# Shaping a nanobody against Yarrowia YALI0C03201p

The surface that this nanobody is designed to cover on YALI0C03201p, a protein from Yarrowia, consists mostly of beta strands, with a loop and part of a helix alongside. Charged and hydrophobic side chains sit close together across it.

Target sequence: MSAALREIRFHLCQNGSSSAPLRQFVKNQIGAFQKANPSTKVLVREANGVKPIVFARFDHGHESKIGLDVSSEKEVAERVKSLIEAK

Starting nanobody, 119 residues: EVQLLESGGGLVQPGGSLRLSCAASGRTSSIDDMAWFRQAPGKERELVSEIDDGGSTYYADSVKGRFTISRDNSKNTLYLQMNSLKPEDTAVYYCNAIVWEDNDYPDYWGQGTLVTVSS

Modelled complex:
């Protein structure tokens, strides 16, 4: 609400089952997220063997992260929202 | 377009240290995120460490506490300080940069530098 989100960065494995809900979220929702947040950098880094994670960087260099090894795309979206709103 | 050139690889004994460098040239003002990957013989390339343009870092579990990534934006150079090296760290290490281009994030790779950890 008050602190601006500067960057959101996702790690996902292209083949791992634990990243499957995150791959769906990126495919279906990240474009709309970028449109709604045009000043926020949105990065997706695909790498073999990485755990599904999202990092958020806010004003003044504060960083938070949350794991996305969850069972559904909806749950991914809920955790991403939680991370952004918690600051 | 961005070109990346790694250096600093070599032969080192277990427990030793090396510092890798990656010099970026070309359209370097568009570089956002930089990373080190590695590929051991017979294995897939894996992410080792990453640093964004704001200084936020990531480390693979296998290297946490031993490796330190940093970047000097004034020199457009990425570094990897590798301490307490183990034989399983033996690999070709690649520099990678994600570049910001018209709402697209293409990446660029260096040619790699070989690190061998052996007694």
């Amino acid at each position: 609400m008050s602190a601006a989100l500067r960057e959101i960065r996702f790690h996902l494995c292209q083949n791992g089952s634990s990243s499957a809900p995150l791959r769906q979220f990126v495919k279906n929702q990240i474009g709309a997220f970028q449109k709604a947040n045009p000043s926020t950098k949105v990065l997706v880094r695909e790498a073999n063997g990485v755990k599904p994670i999202v990092f958020a960087r806010f004003d003044h260099g504060h960083e938070s992260k949350i794991g996305l090894d969850v069972s559904s795309e909806k749950e991914v979206a809920e955790r991403v929202k939680s991370l952004i709103e918690a600051k | 377009e961005v070109q990346l050139l790694e250096s600093g690889g070599g032969l080192v004994q277990p427990g030793g240290s090396l510092r890798l460098s990656c010099a970026a040239s070309g359209r370097t003002s568009s570089i956002d995120d930089m990373a080190w990957f590695r590929q051991a013989p017979g294995k897939e390339r894996e992410l080792v460490s990453e640093i964004d343009d704001g200084g936020s870092t990531y480390y693979a579990d296998s290297v946490k506490g031993r490796f330190t990534i940093s970047r000097d934006n004034s020199k457009n150079t990425l570094y990897l300080q590798m301490n307490s090296l183990k034989p399983e760290d033996t690999a070709v290490y690649y520099c990678n940069a994600i570049v910001w281009e018209d709402n697209d994030y293409p990446d660029y790779w260096g040619q790699g530098t070989l690190v061998t950890v052996s007694s």

All structures and effects on binding described here are inferred by computation, not observed in experiments. Numbering runs sequentially along each chain, without an antibody scheme. Each candidate is built on, and compared with, the working design, meaning the best so far. At first this is the starting nanobody, which has no reliably modelled position on the target.

## 1. Tyrosine 58 to phenylalanine

Changing tyrosine 58 to phenylalanine in CDR2 is expected to hurt binding. The ring loses its hydroxyl, but neither version docks convincingly, so no particular contact can be blamed.

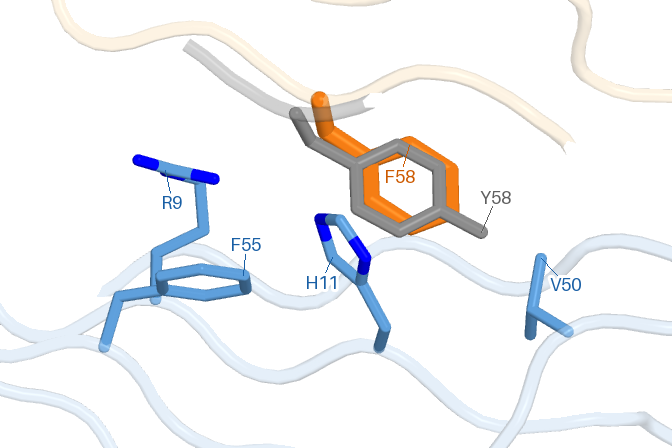
Tyrosine 58 to phenylalanine near target Arg9, His11, Val50 and Phe55, with the old side chain gray, the new one orange and target residues blue. The close-ups each come from a single predicted structure, whose polar contacts are dashed; the text goes by what most predictions agree on, which may be fewer bonds.

## 2. Aspartate 32 to tyrosine and serine 56 to threonine

Together, aspartate 32 to tyrosine in CDR1 and serine 56 to threonine in CDR2 are predicted to impair binding. One trades a charge for a ring and the other adds a methyl group. The placement remains uncertain, and their effects cannot be separated.

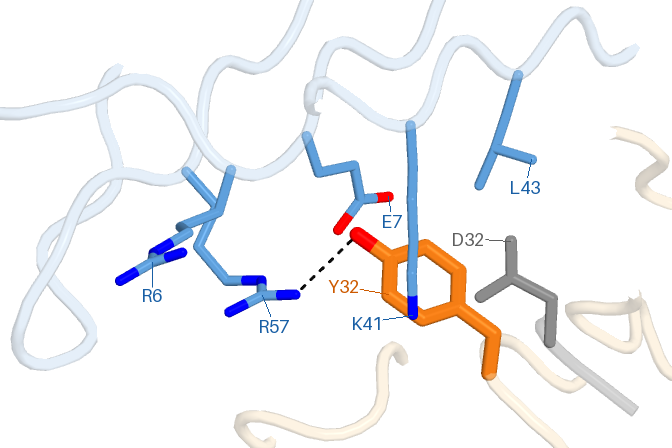
Aspartate 32 to tyrosine, with target Glu7, Lys41 and Leu43.

## 3. Glycine 54 to asparagine

With glycine 54 changed to asparagine in CDR2, the nanobody is predicted to bind worse. Asparagine allows the backbone less freedom, but there is still no dependable interface to explain the result. The starting sequence stays.

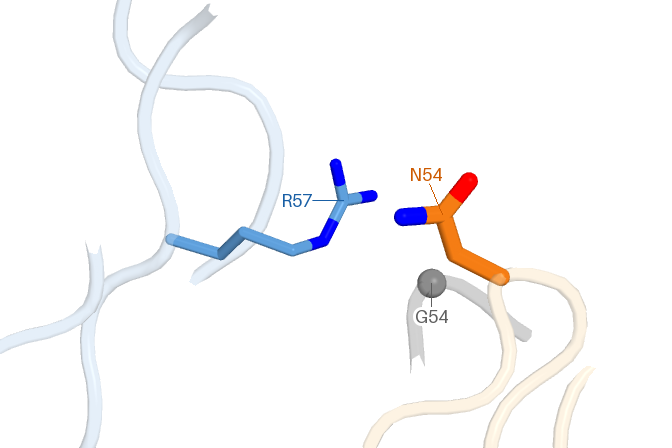
Glycine 54 to asparagine, with target Arg57.

## 4. Aspartate 52 to threonine

Substituting threonine for aspartate 52 in CDR2 is expected to help greatly. The nanobody now takes up a defined position, with Thr52 hydrogen bonding to the target's Glu7 and packing against Glu7, Arg9 and Leu43 on the strands. Aspartate here would probably be repelled by Glu7, whereas threonine offers a neutral hydroxyl and a methyl group for packing. This becomes the working design.

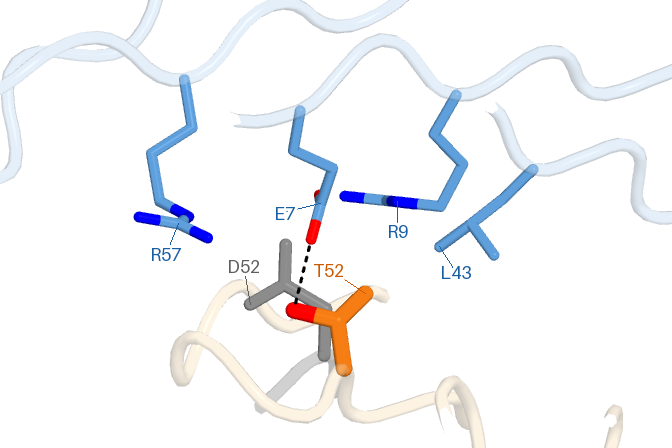
Aspartate 52 to threonine, with target Glu7, Arg9 and Leu43.

## 5. Glycine 54 to phenylalanine

Glycine 54 to phenylalanine leaves predicted binding essentially unchanged. Glycine only grazes the target's Glu7 and Arg57, while the ring rests against Arg57, and binder Leu47 and Trp100 also gain packing. However, Thr52 loses its hold on target Glu7 and Leu43, and binder Asp32 comes unfavorably close to Glu7. Gains and losses may cancel, and glycine stays.

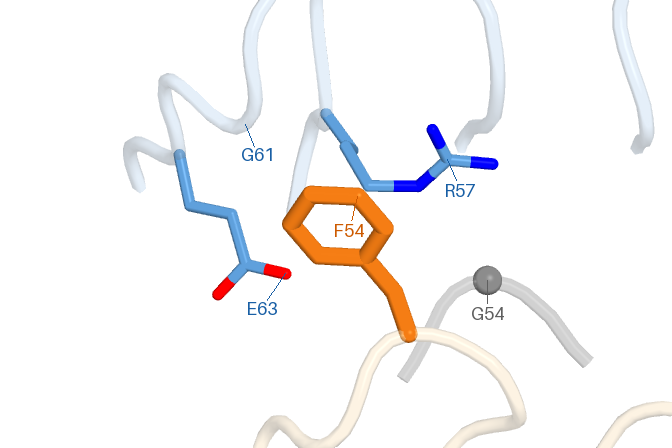
Glycine 54 to phenylalanine, with target Arg57 and Glu63.

## 6. Threonine 52 to tryptophan

Enlarging threonine 52 to tryptophan is predicted to impair binding. The indole packs on the target's Arg9 and Phe55 but gives up threonine's contacts with Glu7 and Leu43. Binder Asp33 gains a salt bridge to Arg9, yet Asp32 approaches Glu7 and Phe37 leaves target Ala47. The bulk seems to shift the whole fit, and threonine is kept.

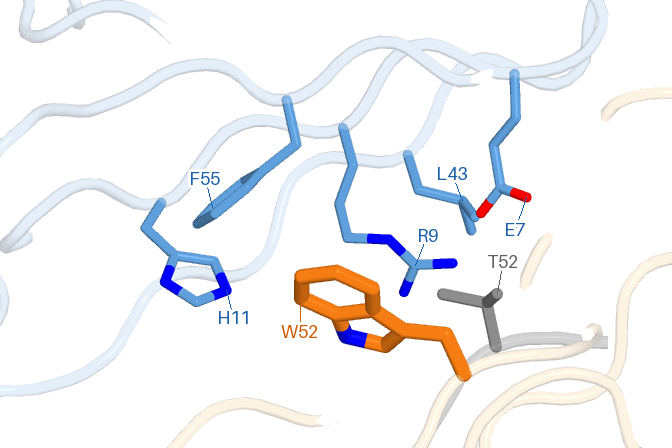
Threonine 52 to tryptophan, with target Glu7, Arg9, Leu43 and Phe55.

## 7. Alanine 35 to aspartate

Alanine 35 to aspartate, in CDR1, is expected to hurt severely. Alanine lies just within reach of the target's Arg45, so an acid might seem a natural partner, but the complex loses its defined arrangement. There may be too little room to bury a carboxylate here. Alanine remains.

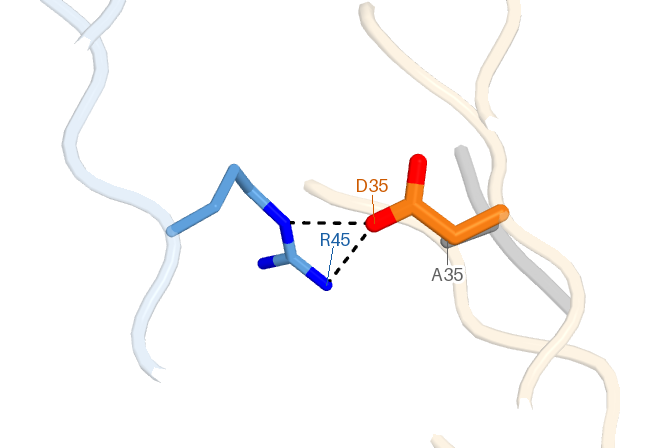
Alanine 35 to aspartate, with target Arg45.

## 8. Tyrosine 105 to arginine

The candidate carrying tyrosine 105 to arginine in CDR3 is predicted to bind better. Tyrosine hydrogen bonds to Gln34 on the target's helix and packs on Val42 and Val44. Arginine instead hydrogen bonds to the backbone of Val42, while binder Thr52 and Trp100 lose some packing. A long, flexible donor may suit this strand's exposed backbone, although the contacts alone do not clearly account for the gain. Arg105 joins the working design.

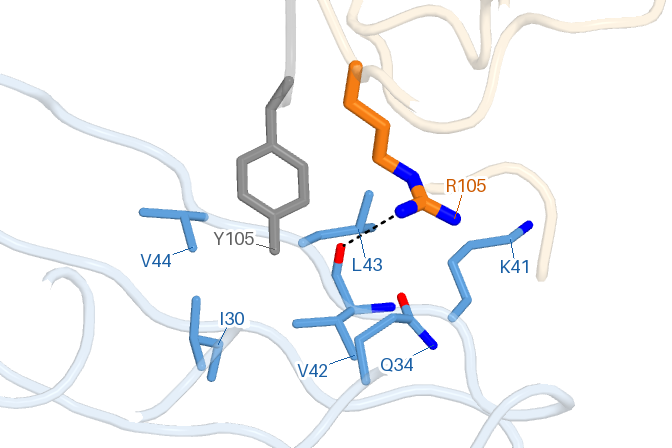
Tyrosine 105 to arginine, with target Gln34, Val42 and Val44.

## 9. Aspartate 33 to asparagine

A large loss of binding is predicted for aspartate 33 to asparagine in CDR1. Aspartate packs on the target's Leu43 and forms a salt bridge with Arg45. The amide only brushes these residues and Arg9, and binder Glu50 stops packing on Arg9. Since the two side chains are nearly the same shape, charge is probably what matters. Asp33 stays.

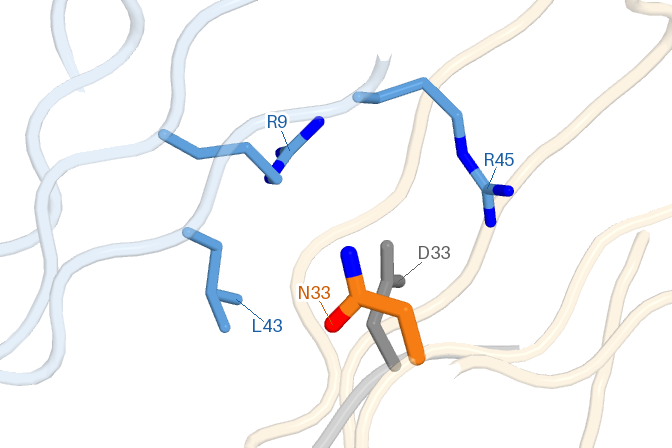
Aspartate 33 to asparagine, with target Arg9, Leu43 and Arg45.

## 10. Threonine 52 to aspartate and tyrosine 58 to phenylalanine

Combining threonine 52 to aspartate with tyrosine 58 to phenylalanine is expected to hurt badly. In the working design, Thr52 engages the target's Glu7 and Arg9, and Tyr58 lies against His11. The candidate has no reliable placement at all. Returning an acid beside Glu7 is the likelier cause, given candidate 4, but this pair does not isolate it. Neither substitution is kept.

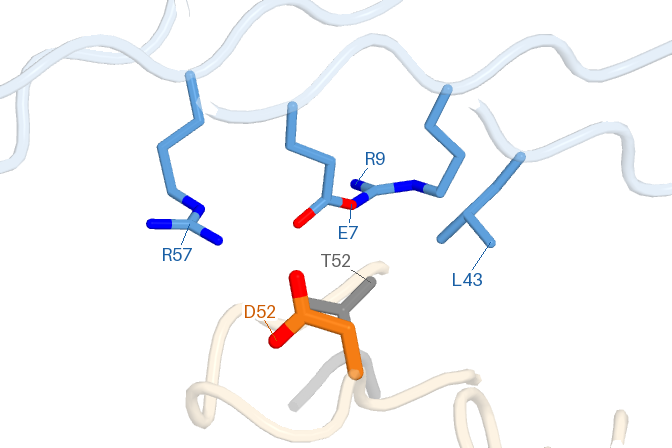
Threonine 52 to aspartate, with target Glu7, Arg9 and Leu43.

## 11. Aspartate 53 to lysine

With aspartate 53 changed to lysine in CDR2, the nanobody is predicted to bind much worse. Aspartate sits awkwardly near the target's Glu7 but forms a salt bridge with Lys41. Lysine finds no lasting partner, not even Glu7. The attraction to Lys41 apparently outweighs the neighboring repulsion, and Asp53 is retained.

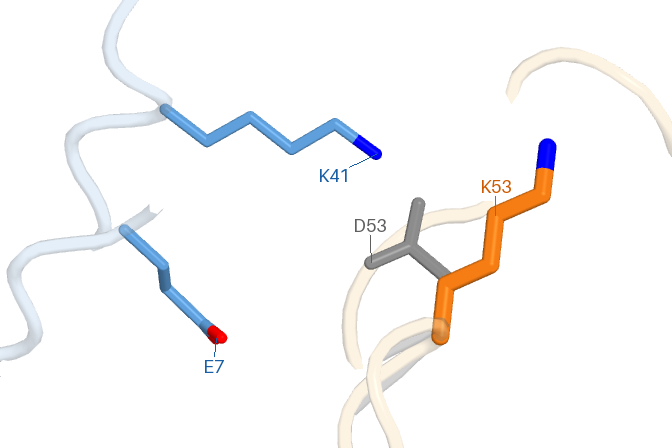
Aspartate 53 to lysine, with target Glu7 and Lys41.

## 12. Asparagine 96 to histidine

Asparagine 96 to histidine, at the base of CDR3, is predicted to impair binding. Both side chains hydrogen bond to the target's Arg45, but with histidine, binder Ile98 loses its packing on that arginine while Leu47 and Glu50 pick it up. The larger ring may disturb how Arg45 is seated. Asparagine stays.

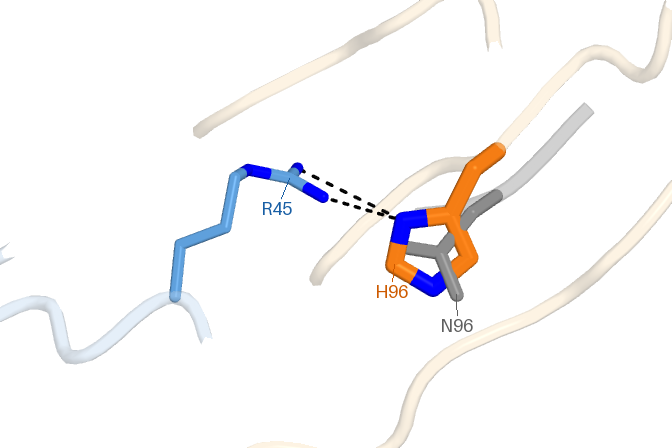
Asparagine 96 to histidine, with target Arg45.

## 13. Glycine 54 to isoleucine and arginine 105 to leucine

Glycine 54 to isoleucine, paired with arginine 105 to leucine, is expected to hurt considerably. Ile54 packs on the target's Arg57 and Leu105 on Leu43, but the backbone hydrogen bond to Val42 is gone. Binder Asp33 swaps its salt bridge from Arg45 to Arg9, both Asp32 and Asp33 approach target Glu7, and Thr52 lets go of it. The added hydrophobic contact seems a poor trade for these polar interactions, though neither substitution can be singled out. Both are dropped.

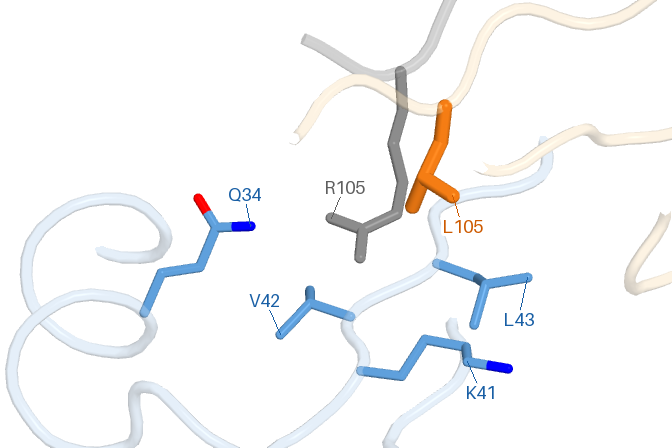
Arginine 105 to leucine, with target Gln34, Val42 and Leu43.

## 14. Isoleucine 98 to phenylalanine

Replacing isoleucine 98 with phenylalanine in CDR3 is predicted to impair binding sharply. The ring still packs on the target's Arg45, now joined by binder Leu47 and Glu50. Yet the hydrogen bonds from Thr52 to target Glu7 and from Arg105 to target Val42 both disappear. Extra bulk here plausibly displaces the surrounding interface, and Ile98 remains.

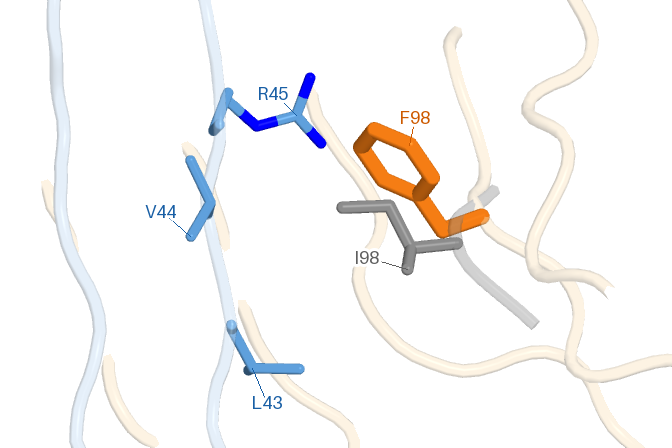
Isoleucine 98 to phenylalanine, with target Leu43, Val44 and Arg45.

## 15. Proline 106 to valine

The nanobody with proline 106 changed to valine in CDR3 is predicted to bind worse. Neither residue makes lasting contact with the target. Neighboring Arg105, however, leaves the target's Val42 backbone for a salt bridge with Glu46, and binder Asp33 and Glu44 lose packing on target Leu43 and Asn48, respectively. Proline may act indirectly by shaping the loop, and it is kept.

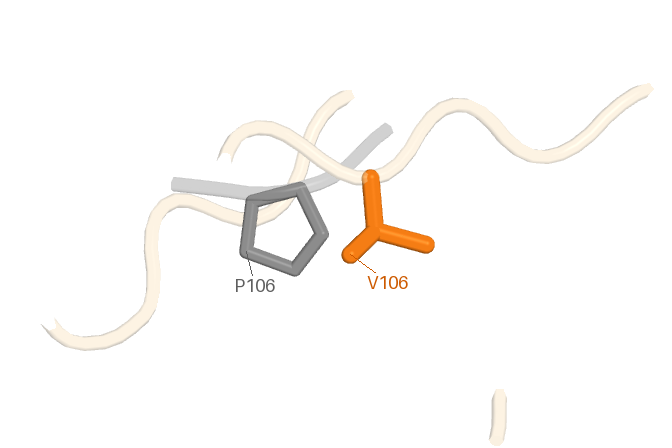
Proline 106 to valine, with no target residue near enough to draw.

## 16. Tryptophan 100 to phenylalanine and aspartate 107 to lysine

Tryptophan 100 to phenylalanine and aspartate 107 to lysine, both in CDR3, are together expected to help. Position 100 has no persistent target contact before or after, and Lys107 only skims the target's Val44 and Arg45, which aspartate does not reach steadily. These contacts do not explain the gain, and neither substitution can be credited alone. Both enter the working design.

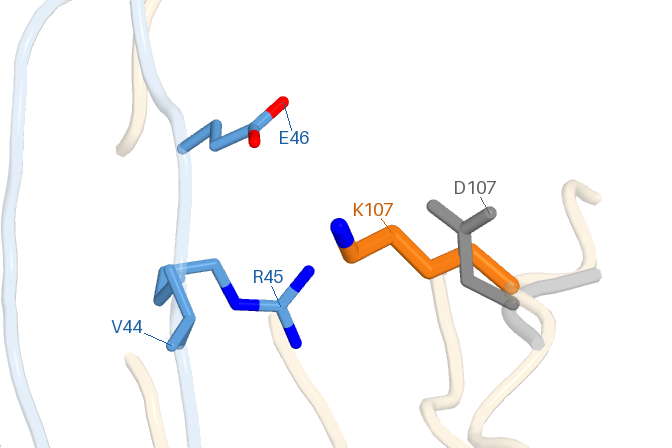
Aspartate 107 to lysine, with target Val44, Arg45 and Glu46.

## 17. Tyrosine 58 to phenylalanine and aspartate 104 to methionine

Predicted binding is about the same with tyrosine 58 to phenylalanine plus aspartate 104 to methionine in CDR3. Either ring packs on the target's His11, and neither residue at 104 settles against the target. The hydroxyl looks dispensable in this setting, despite candidate 1, although the paired effects could offset each other. The working design is unchanged.

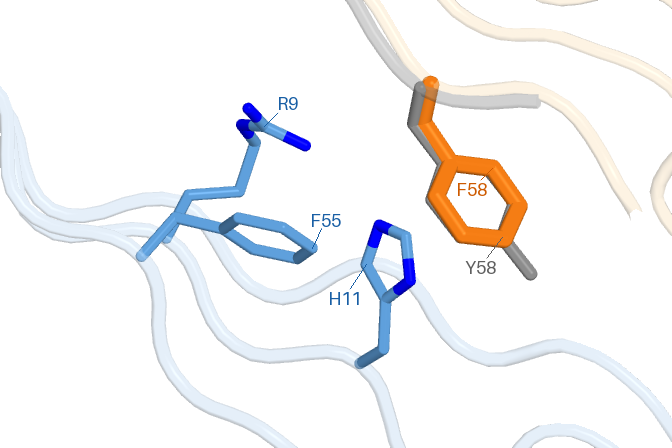
Tyrosine 58 to phenylalanine, with target Arg9, His11 and Phe55.

## The resulting design

The best design overall is candidate 16, which differs from the start by carrying Thr52, Phe100, Arg105 and Lys107. It is predicted to bind far better than the starting nanobody, with a confidently modelled interface.

Final sequence: EVQLLESGGGLVQPGGSLRLSCAASGRTSSIDDMAWFRQAPGKERELVSEITDGGSTYYADSVKGRFTISRDNSKNTLYLQMNSLKPEDTAVYYCNAIVFEDNDRPKYWGQGTLVTVSS

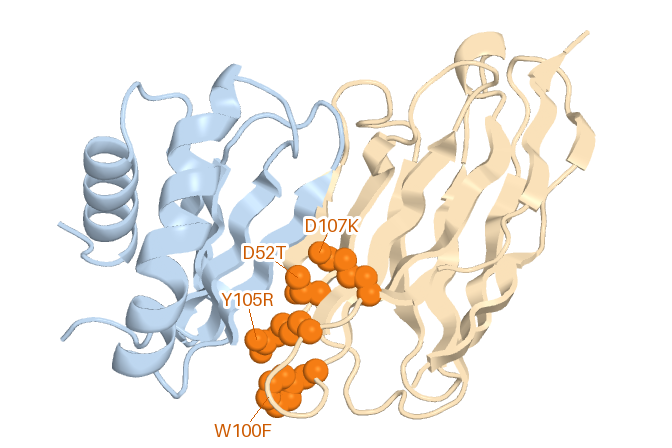
The whole final complex, with the target pale blue, the binder pale orange and side chains that differ from the start as orange spheres.

## What this target wants from a binder

The predictions favor acids facing the target's basic strand residues. Arg45 is central, forming salt bridges with binder Asp33 and Glu50, hydrogen bonding to Asn96, and packing against Phe37 and Ile98. Glu50 also engages target Arg9 and His11, while binder Asp32 and Asp53 pair with Lys41.

Beside target Glu7, the favored residue at binder position 52 is small and neutral. Thr52 packs on Glu7 and Arg9, and its earlier hydrogen bond is absent from the final model. Arginine is preferred to tyrosine at 105, where it ends up against target Leu43 and no longer bonds to Val42. Around this core, binder Tyr58 lays a ring on His11 and Ser56 hydrogen bonds to Glu63, while framework residues Phe37, Glu44 and Leu47 cover target Ala47, Asn48 and Val50.

The models argue against removing the negative charge at binder positions 33 or 53, placing an acid at 35 or 52, putting bulky rings at 52, 96 or 98, and replacing Pro106 with valine. They favor well-matched charges and compact side chains at the center of this surface over added hydrophobic bulk.